# An antibody Fv against a heavy-metal-associated domain

The target is a heavy-metal-associated domain-containing protein from a Candidatus Woesearchaeota archaeon, and the sequence shown may be one domain of it.

Target: MKTTITVKGTHCQSCAVLIKDICSEIPGVVRCDVDVKTGKTVIEHTGKLDLAKIKKEIESVGKYTVVV

Starting Fv: VH: EVQLVESGAEVKKPGASVKVSCKASGYTFTRNYIHWVRQAPGQRLEWMGWIRIDTGVTKYSQKFQDRVTITRDTSASTAYMELSSLRSEDTAIYYCARRDYVYDSETGSAKFTSLAYWGQGTLVTVSS VL: QSALTQPASVSGSPGQSITISCTGTSSDVGDLLGLSWFQQHPGKAPKLMLYDVSNRASGVSSRFSGSKSGNTASLTISGLQAEDEADYYCSSYLSGGKHVFGGGTKLTVL

Co-folded model of the target and the binder:
Amino acid sequence: MKTTITVKGTHCQSCAVLIKDICSEIPGVVRCDVDVKTGKTVIEHTGKLDLAKIKKEIESVGKYTVVV
Amino acid sequence: EVQLVESGAEVKKPGASVKVSCKASGYTFTRNYIHWVRQAPGQRLEWMGWIRIDTGVTKYSQKFQDRVTITRDTSASTAYMELSSLRSEDTAIYYCARRDYVYDSETGSAKFTSLAYWGQGTLVTVSS
Amino acid sequence: QSALTQPASVSGSPGQSITISCTGTSSDVGDLLGLSWFQQHPGKAPKLMLYDVSNRASGVSSRFSGSKSGNTASLTISGLQAEDEADYYCSSYLSGGKHVFGGGTKLTVL
């Protein structure tokens, strides 16, 4: 399954690394692809995805806004 | 003043398991990653895996995923790496290292840093 | 056959500048995300020198600098000193939350 979110506030490749690391820590996530220009983040996963936890984790590490 | 102190050297026979500990001090244990990296004599560094201490989430290298188990005891501020089915080629120094994130107030974003703090290394010798 | 390729050795004389390369050889290393450099003297644990391509770790001399072009990162050491003689490793993020080290480069100061 794939779920798309938007992470506002991405502006460098280091942002992509951080978002990928956070996503990889969430149960069931197989892959996480980040477009730094748009903030579009495509999460490939198995089972139910805890979007609230993903949003909380990403927003806790910088001036990011996650639009689910 | 972050310090990582590893358990002492081990001598093992082929087929046995070894469990190396890594005790962290001098910091709070929130959002910390402990990596395990080994180095056989005269060889390159090999990344084995990491654990996020607060959640217990792990990732393993493909090479080691069938034999390595990384765990933690948050009350003891300690991470563990267990390698099973030991062979002579597993003779190496096993390091723990801490991955950090740094907050950059100018951009308002966290920056990935790398392995800034290393344990002293644990020699594991596997001999028949 | 690491996903990150480094020359086996480089050498230079005191006072010179030298450069050590680190090239990504697979799609799994992407654009060398989180690219870091480590110095290791014999019998010692590795020491972080640079992270995220060009940021110096705390206490690291400004003689150490980093850059990236395409799939190749470079560590440059200016004003080479005898104590710079060591092994140098690059490391990078590998997709799926994993990491990898390059094969290492032995720097000899002649």
């Amino acid at each position: 399954m794939k779920t798309t979110i938007t992470v506002k506030g991405t502006h460098c490749q280091s942002c992509a690394v951080l978002i990928k690391d956070i996503c990889s820590e969430i149960p069931g996530v197989v892959r996480c692809d980040v477009d730094v220009k748009t903030g579009k983040t495509v999460i490939e996963h198995t089972g139910k995805l805890d979007l609230a936890k993903i949003k909380k984790e990403i927003e806790s590490v910088g001036k990011y806004t996650v639009v689910v | 003043e972050v310090q990582l102190v590893e358990s002492g050297a081990e001598v093992k026979k082929p087929g046995a398991s070894v469990k190396v500990s890594c005790k962290a001090s001098g910091y709070t244990f929130t959002r910390n990653y402990i990596h395990w990296v080994r180095q056989a004599p005269g060889q390159r560094l090999e990344w084995m895996g990491w654990i996020r201490i607060d959640t217990g989430v792990t990732k393993y290298s493909q090479k080691f995923q069938d034999r390595v188990t990384i765990t933690r005891d948050t009350s003891a501020s300690t991470a563990y790496m267990e390698l099973s089915s030991l062979r002579s080629e597993d003779t190496a120094i096993y390091y723990c290292a801490r991955r950090d994130y740094v907050y950059d107030s100018e951009t308002g974003s966290a920056k990935f840093t790398s392995l800034a703090y290393w344990g002293q290394g644990t020699l594991v010798t596997v001999s028949s | 056959q690491s996903a990150l390729t480094q020359p086996a050795s480089v050498s230079g004389s005191p006072g010179q500048s030298i450069t050590i390369s680190c090239t990504g050889t697979s799609s799994d290393v992407g654009d060398l995300l989180g690219l870091s450099w480590f110095q290791q003297h014999p019998g010692k644990a590795p020491k972080l020198m640079l992270y995220d391509v060009s940021n110096r770790a705390s206490g690291v001399s400004s003689r150490f600098s980093g850059s990236k072009s395409g799939n190749t990162a470079s560590l440059t050491i200016s004003g080479l000193q005898a104590e710079d003689e060591a092994d140098y490793y690059c490391s990078s993020y590998l997709s799926g939350g994993k990491h990898v080290f390059g094969g290492g480069t032995k720097l000899t100061v002649l």

The site spans a helical stretch from S14 to E25, a second from E57 to V61, and loop residues G9, H11, C12 and G62 to Y64. Antibody residues are labelled heavy-chain or light-chain and numbered sequentially along each chain; unlabelled residues belong to the target.

All structures and binding changes here are computed predictions, not experimental observations. Each variant is built on and compared with the current lead, at first the starting Fv, which has no reliably predicted binding mode.

## CDR-H3 and the target's loops

Heavy-chain S109I gives a predicted loss. The Fv has no settled placement with either serine or the larger, hydrophobic isoleucine, so there are no contacts to explain the difference.

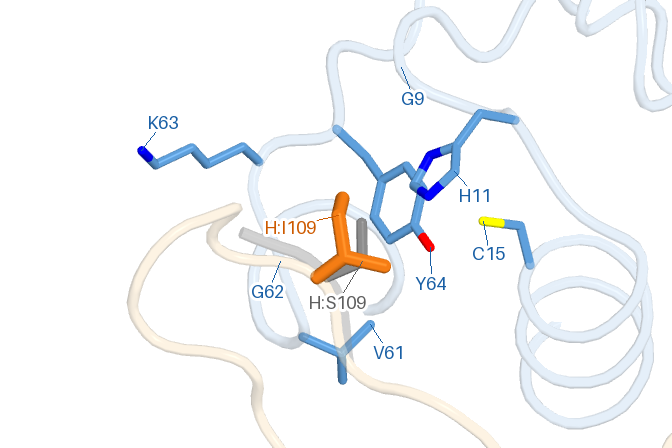
Heavy-chain S109I near G9, K63 and Y64, with the old side chain in gray, the new one in orange and target residues in blue. Here and below, any dashes link polar atoms that lie close in one sampled model; a bond that most other predictions lack is treated as absent in the text.

Heavy-chain S109N with S114I gives a large predicted gain and becomes the current lead. A defined complex appears, in which heavy-chain N109 hydrogen-bonds to the backbone of G9, K63 and Y64 and rests against the last two. An amide can both donate and accept hydrogen bonds, which suits exposed loop backbone. Heavy-chain I114 makes no consistent contact, but may help indirectly by shaping CDR-H3.

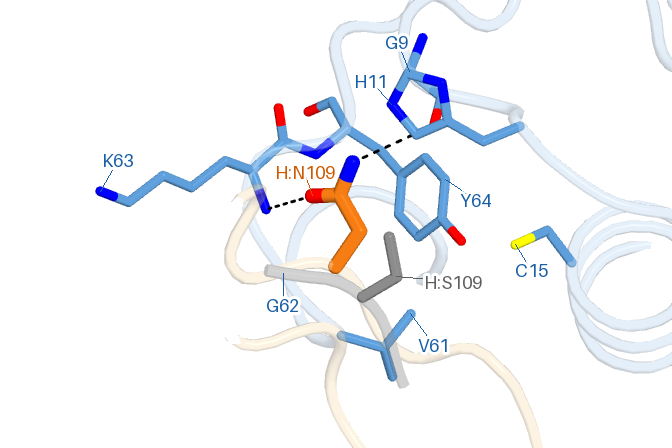
Heavy-chain S109N with G9, K63 and Y64.

With heavy-chain Y101R and N109D, predicted affinity falls sharply. Heavy-chain Y101 had lain against L18 and V61, and N109 against the loops, but the variant cannot be placed reliably. Arginine brings charge to a hydrophobic patch, while aspartate cannot donate hydrogen bonds to backbone carbonyls; either could be responsible.

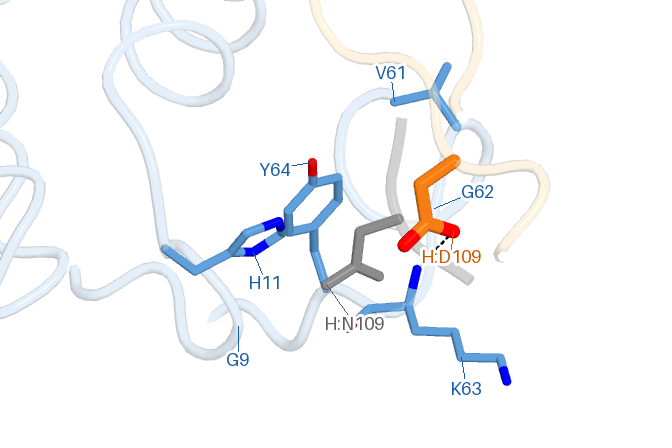
Heavy-chain N109D beside G9, K63 and Y64.

## The helix from S14 to E25

Heavy-chain F112Y is predicted to be damaging. The phenylalanine sits against S14, whereas the tyrosine only grazes L18. Heavy-chain K111 and light-chain L33 also lose S14, and heavy-chain R99 replaces R52 as the salt-bridge partner of E25. The added hydroxyl seems to shift the Fv along this helix.

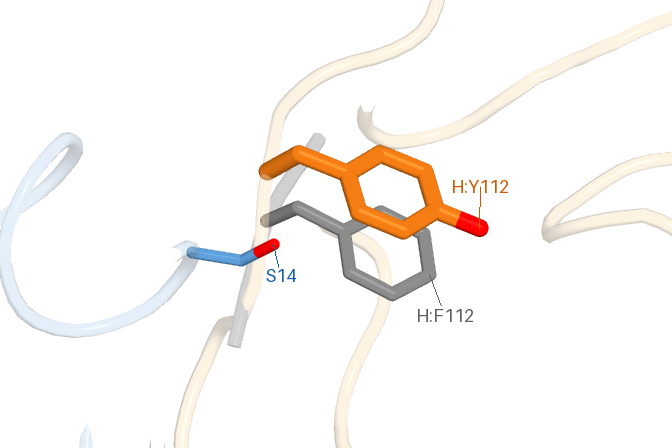
Heavy-chain F112Y next to S14.

The modelled interaction gets weaker with heavy-chain T113Y. Threonine just brushes L18, and the larger ring finds no lasting contact. So small a change in contacts does not explain the result.

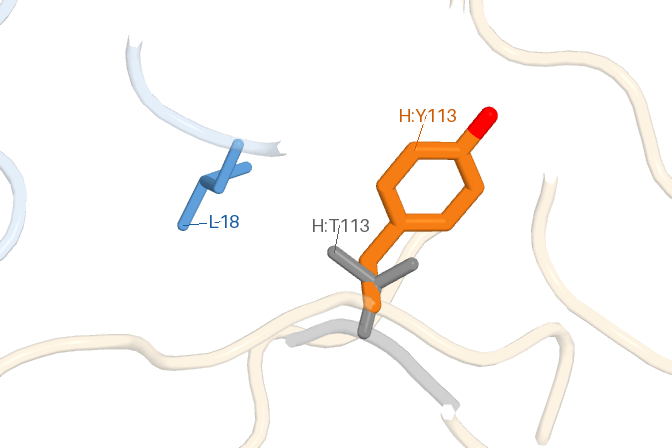
Heavy-chain T113Y near L18.

Light-chain Y93K with S95P is expected to reduce affinity. Both original CDR-L3 residues hydrogen-bond to D21, and the tyrosine also covers V17. Lysine forms a salt bridge with D21 but gives up V17, and proline, lacking a hydroxyl, only skims D21 and S24. Light-chain G97 loses its backbone bond to D21, and contacts with S14 go too. New charge pairs, including heavy-chain R99 with E25, apparently do not compensate.

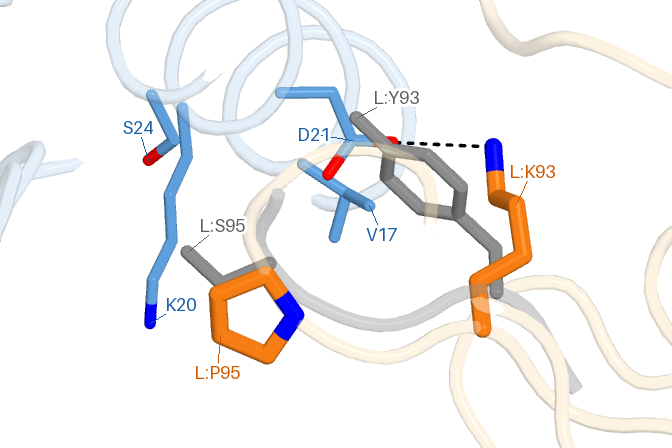
Light-chain Y93K and S95P with V17, K20, D21 and S24, the old binder laid onto the new pose.

## CDR-H3 from H11 to V61

Heavy-chain N109S with L115A produces a large predicted loss. The complex becomes ill-defined, plausibly because the shorter serine cannot bridge the loop backbone as asparagine does. Heavy-chain L115 has no regular target contact, but trimming it could also unsettle CDR-H3.

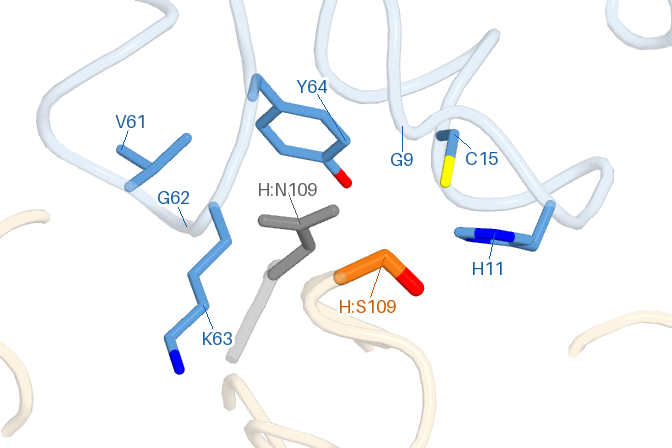
Heavy-chain N109S facing G9, K63 and Y64.

Predicted affinity falls with heavy-chain Y101R and light-chain S95H. Arginine keeps the tyrosine's contact with V61 but loses L18, and histidine trades the serine's hydrogen bond to D21 for glancing contacts. A defined complex survives with this arginine, which suggests that heavy-chain N109D contributed to the earlier, larger predicted loss.

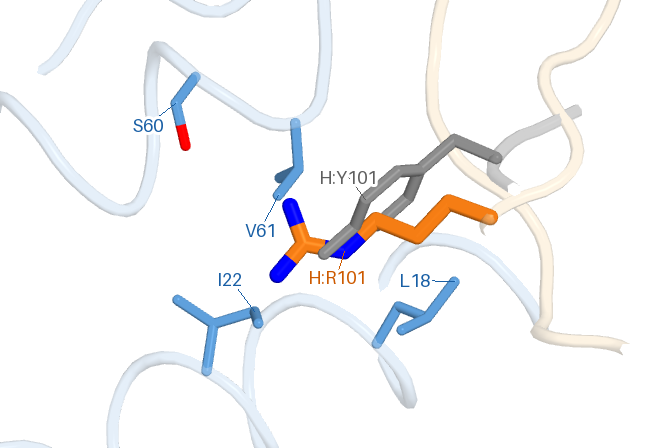
Heavy-chain Y101R among L18, I22, S60 and V61.

Heavy-chain Y101F is predicted to be advantageous and is carried forward as the current lead. The ring moves from L18 and V61 to L18 and I22, and probably suits these aliphatic side chains better without its hydroxyl. In CDR-H1, heavy-chain R31 gains a salt bridge with E57 and a hydrogen bond to S60. Heavy-chain N109 adds G62, although Y103, A110 and K111 of the same chain each give up a contact.

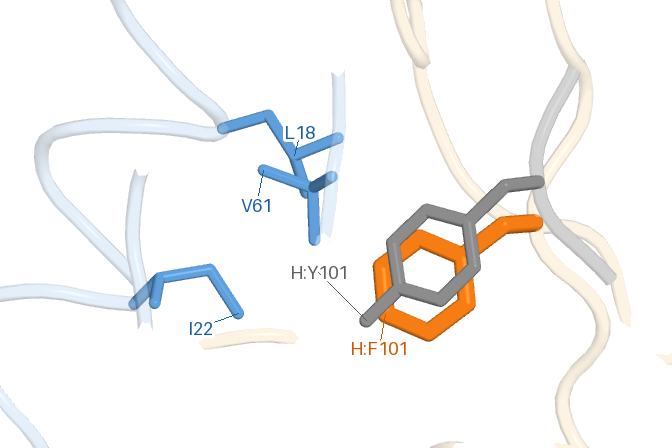
Heavy-chain Y101F among L18, I22 and V61.

Predicted affinity rises with heavy-chain R99A and T107W, and both join the current lead. Alanine removes an arginine that only brushes E25. Tryptophan lies against H11 as threonine does, but offers the histidine a broad aromatic face, and heavy-chain N109 now reaches C15. The larger surface is a plausible cause, though neither mutation is tested alone.

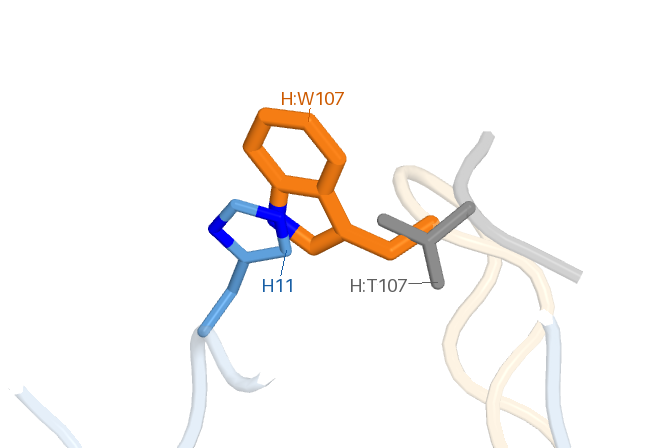
Heavy-chain T107W beside H11.

## E25, D21 and the neighbouring loops

Heavy-chain Y33H with light-chain S95G is predicted to be severely damaging. The tyrosine had rested on E25 and hydrogen-bonded to it, while the serine bonded to D21. Removing both hydroxyls alters the contacts at two carboxylates at once, which may be why no dependable binding mode remains.

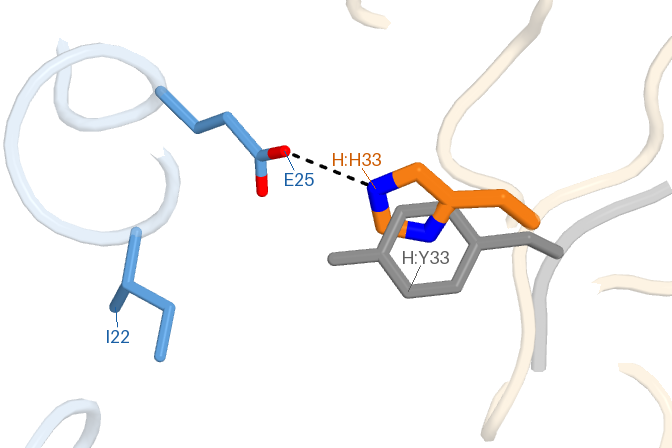
Heavy-chain Y33H near I22 and E25.

Light-chain Y93W makes the modelled interaction much weaker. The tyrosine's hydrogen bond to D21 gives way to an uncertain placement of the whole Fv. Tryptophan is bulkier and carries its donor in a different position, so aromatic character alone appears insufficient.

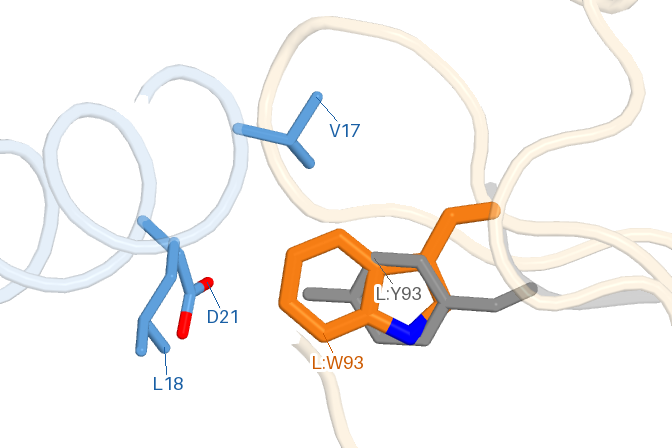
Light-chain Y93W near V17, L18 and D21.

Heavy-chain V57F with N109S gives a predicted loss. In CDR-H2, phenylalanine sits against E25 just as valine does. Serine keeps C15 and Y64, hydrogen-bonding to the latter, but loses G62 and the backbone bonds to G9 and K63. Those missing bonds are the likelier cause, though serine at this position can evidently still support a defined complex.

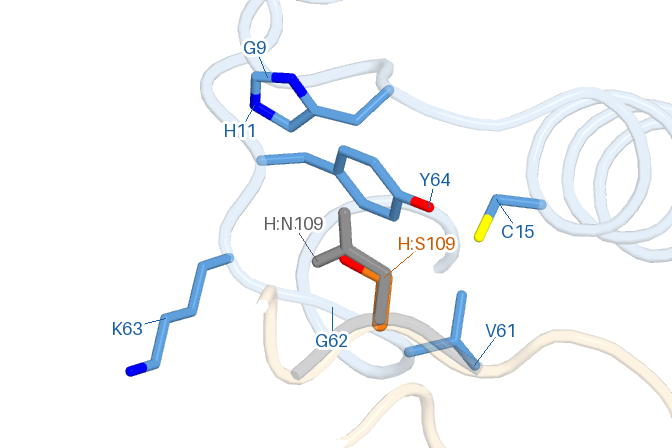
Heavy-chain N109S with G9, C15, K63 and Y64.

Heavy-chain Y33F is expected to reduce affinity greatly. It removes only the hydroxyl that bonds to E25, yet the Fv can no longer be placed with confidence. The same substitution gave a predicted gain at heavy-chain position 101, and the difference probably lies in the partner: a carboxylate here, hydrocarbon there.

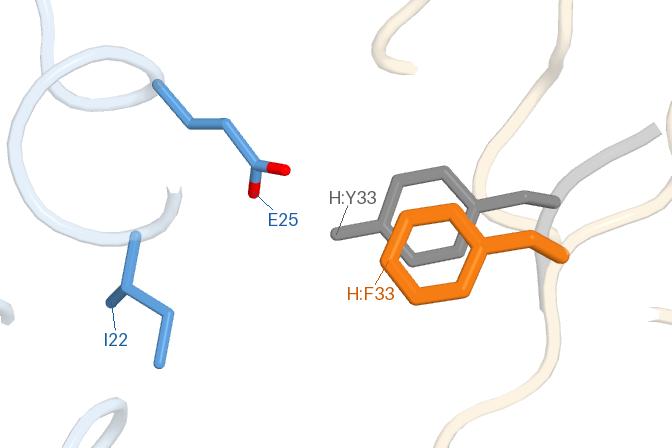
Heavy-chain Y33F near I22 and E25.

Predicted affinity drops steeply with light-chain G96N. Its backbone bond to D21 persists, but neighbouring light-chain S95 loses its own. Heavy-chain N109 shifts from C15 and G62 toward K63, and a few contacts form elsewhere. CDR-L3 may need glycine's flexibility, but the contacts do not fully account for the size of the effect.

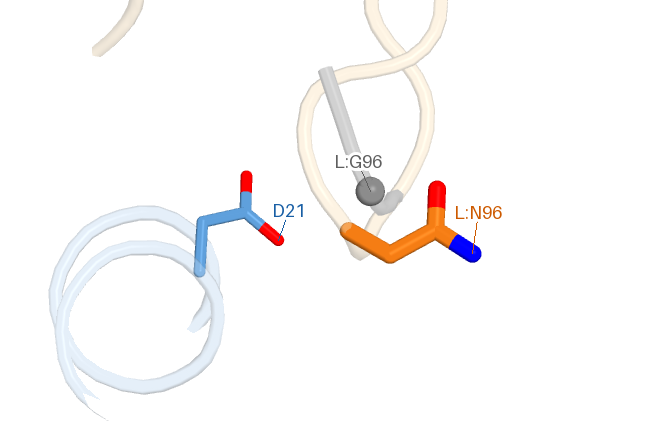
Light-chain G96N at D21.

## Around S14, V17 and V61

A large predicted loss follows heavy-chain F112L with light-chain L33E. In the current lead, both original residues only skim S14, and the phenylalanine also grazes L18, yet the variant has no well-defined complex. These slight contacts explain little. The residues may support the antibody's loops, or glutamate may sit poorly near V17.

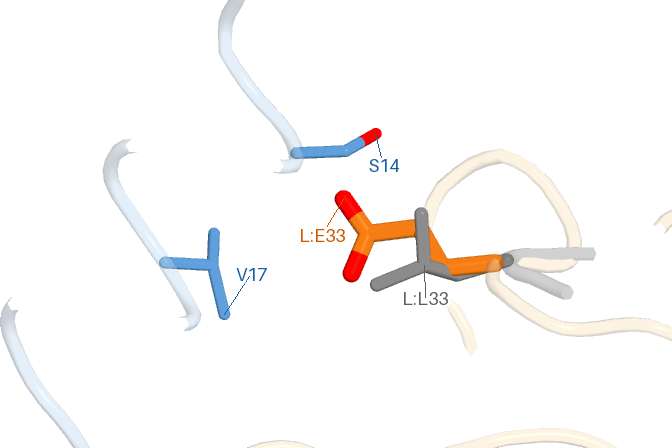
Light-chain L33E near S14 and V17, the variant laid onto the earlier design's pose.

With heavy-chain Y103H and light-chain Y93T, the modelled interaction gets far weaker. Histidine turns a marginal contact with V61 into a hydrogen bond to its backbone, but threonine appears too short to reach D21 as tyrosine does. Heavy-chain N109 also loses C15 and G62. New backbone bonds from heavy-chain A110 to Y64 and light-chain G97 to D21 do not seem to offset this.

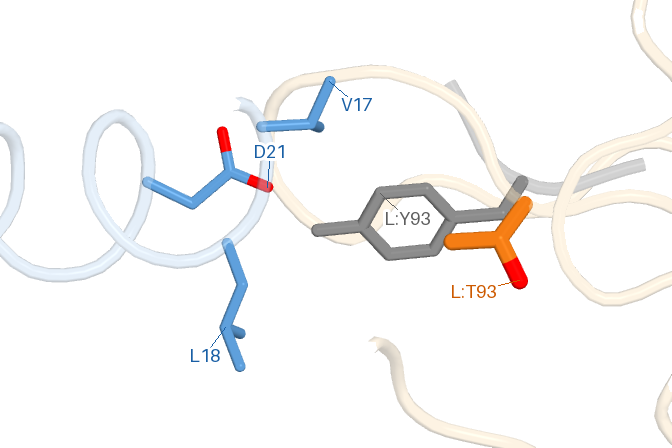
Light-chain Y93T near V17, L18 and D21.

## The assembled interface

The best design carries heavy-chain R99A, Y101F, T107W, S109N and S114I, all in CDR-H3, with the light chain unchanged. It has a confidently modelled interface and a large predicted gain over the start.

Final Fv: VH: EVQLVESGAEVKKPGASVKVSCKASGYTFTRNYIHWVRQAPGQRLEWMGWIRIDTGVTKYSQKFQDRVTITRDTSASTAYMELSSLRSEDTAIYYCARADFVYDSEWGNAKFTILAYWGQGTLVTVSS VL: QSALTQPASVSGSPGQSITISCTGTSSDVGDLLGLSWFQQHPGKAPKLMLYDVSNRASGVSSRFSGSKSGNTASLTISGLQAEDEADYYCSSYLSGGKHVFGGGTKLTVL

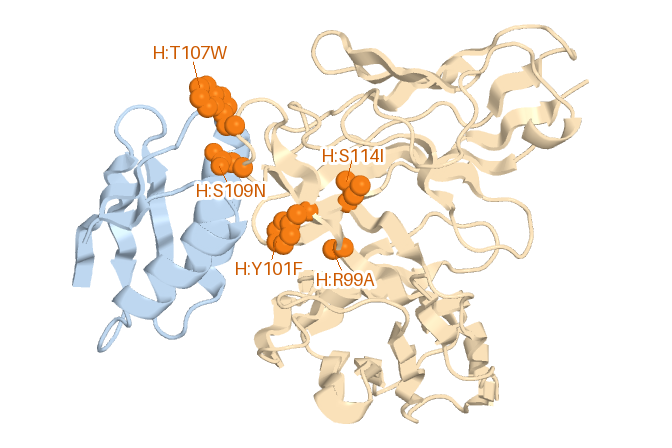
The whole final complex, with the target in pale blue, the binder in pale orange and side chains that differ from the start as orange spheres.

## What the predictions favor

At the target's loops, the predictions favor asparagine at heavy-chain position 109, bonding to the backbone of G9 and K63 and nestling against C15, G62 and Y64. Nearby, they favor a nonpolar ring at heavy-chain position 101 for L18 and V61. Heavy-chain W107 covers H11, although its predicted benefit is not separated from that of R99A.

The acidic residues appear to need precisely placed hydrogen-bond donors. E25 takes the hydroxyl of heavy-chain Y33, with heavy-chain W50 and V57 alongside. Heavy-chain R52 pairs with E25 and E57, and heavy-chain R31 with E57. D21 is held by the hydroxyls of light-chain Y93 and S95 and the backbone of light-chain G96.

The predictions argue against removing the hydroxyl of heavy-chain Y33, replacing light-chain Y93 or G96, or adding bulk at heavy-chain positions 112 and 113. Variants with a charge at heavy-chain position 101 or 109 also fare worse in the model, though always alongside a second mutation. A new salt bridge or hydrogen bond is not enough for a predicted gain when it comes at the expense of the contacts at D21 and the loops.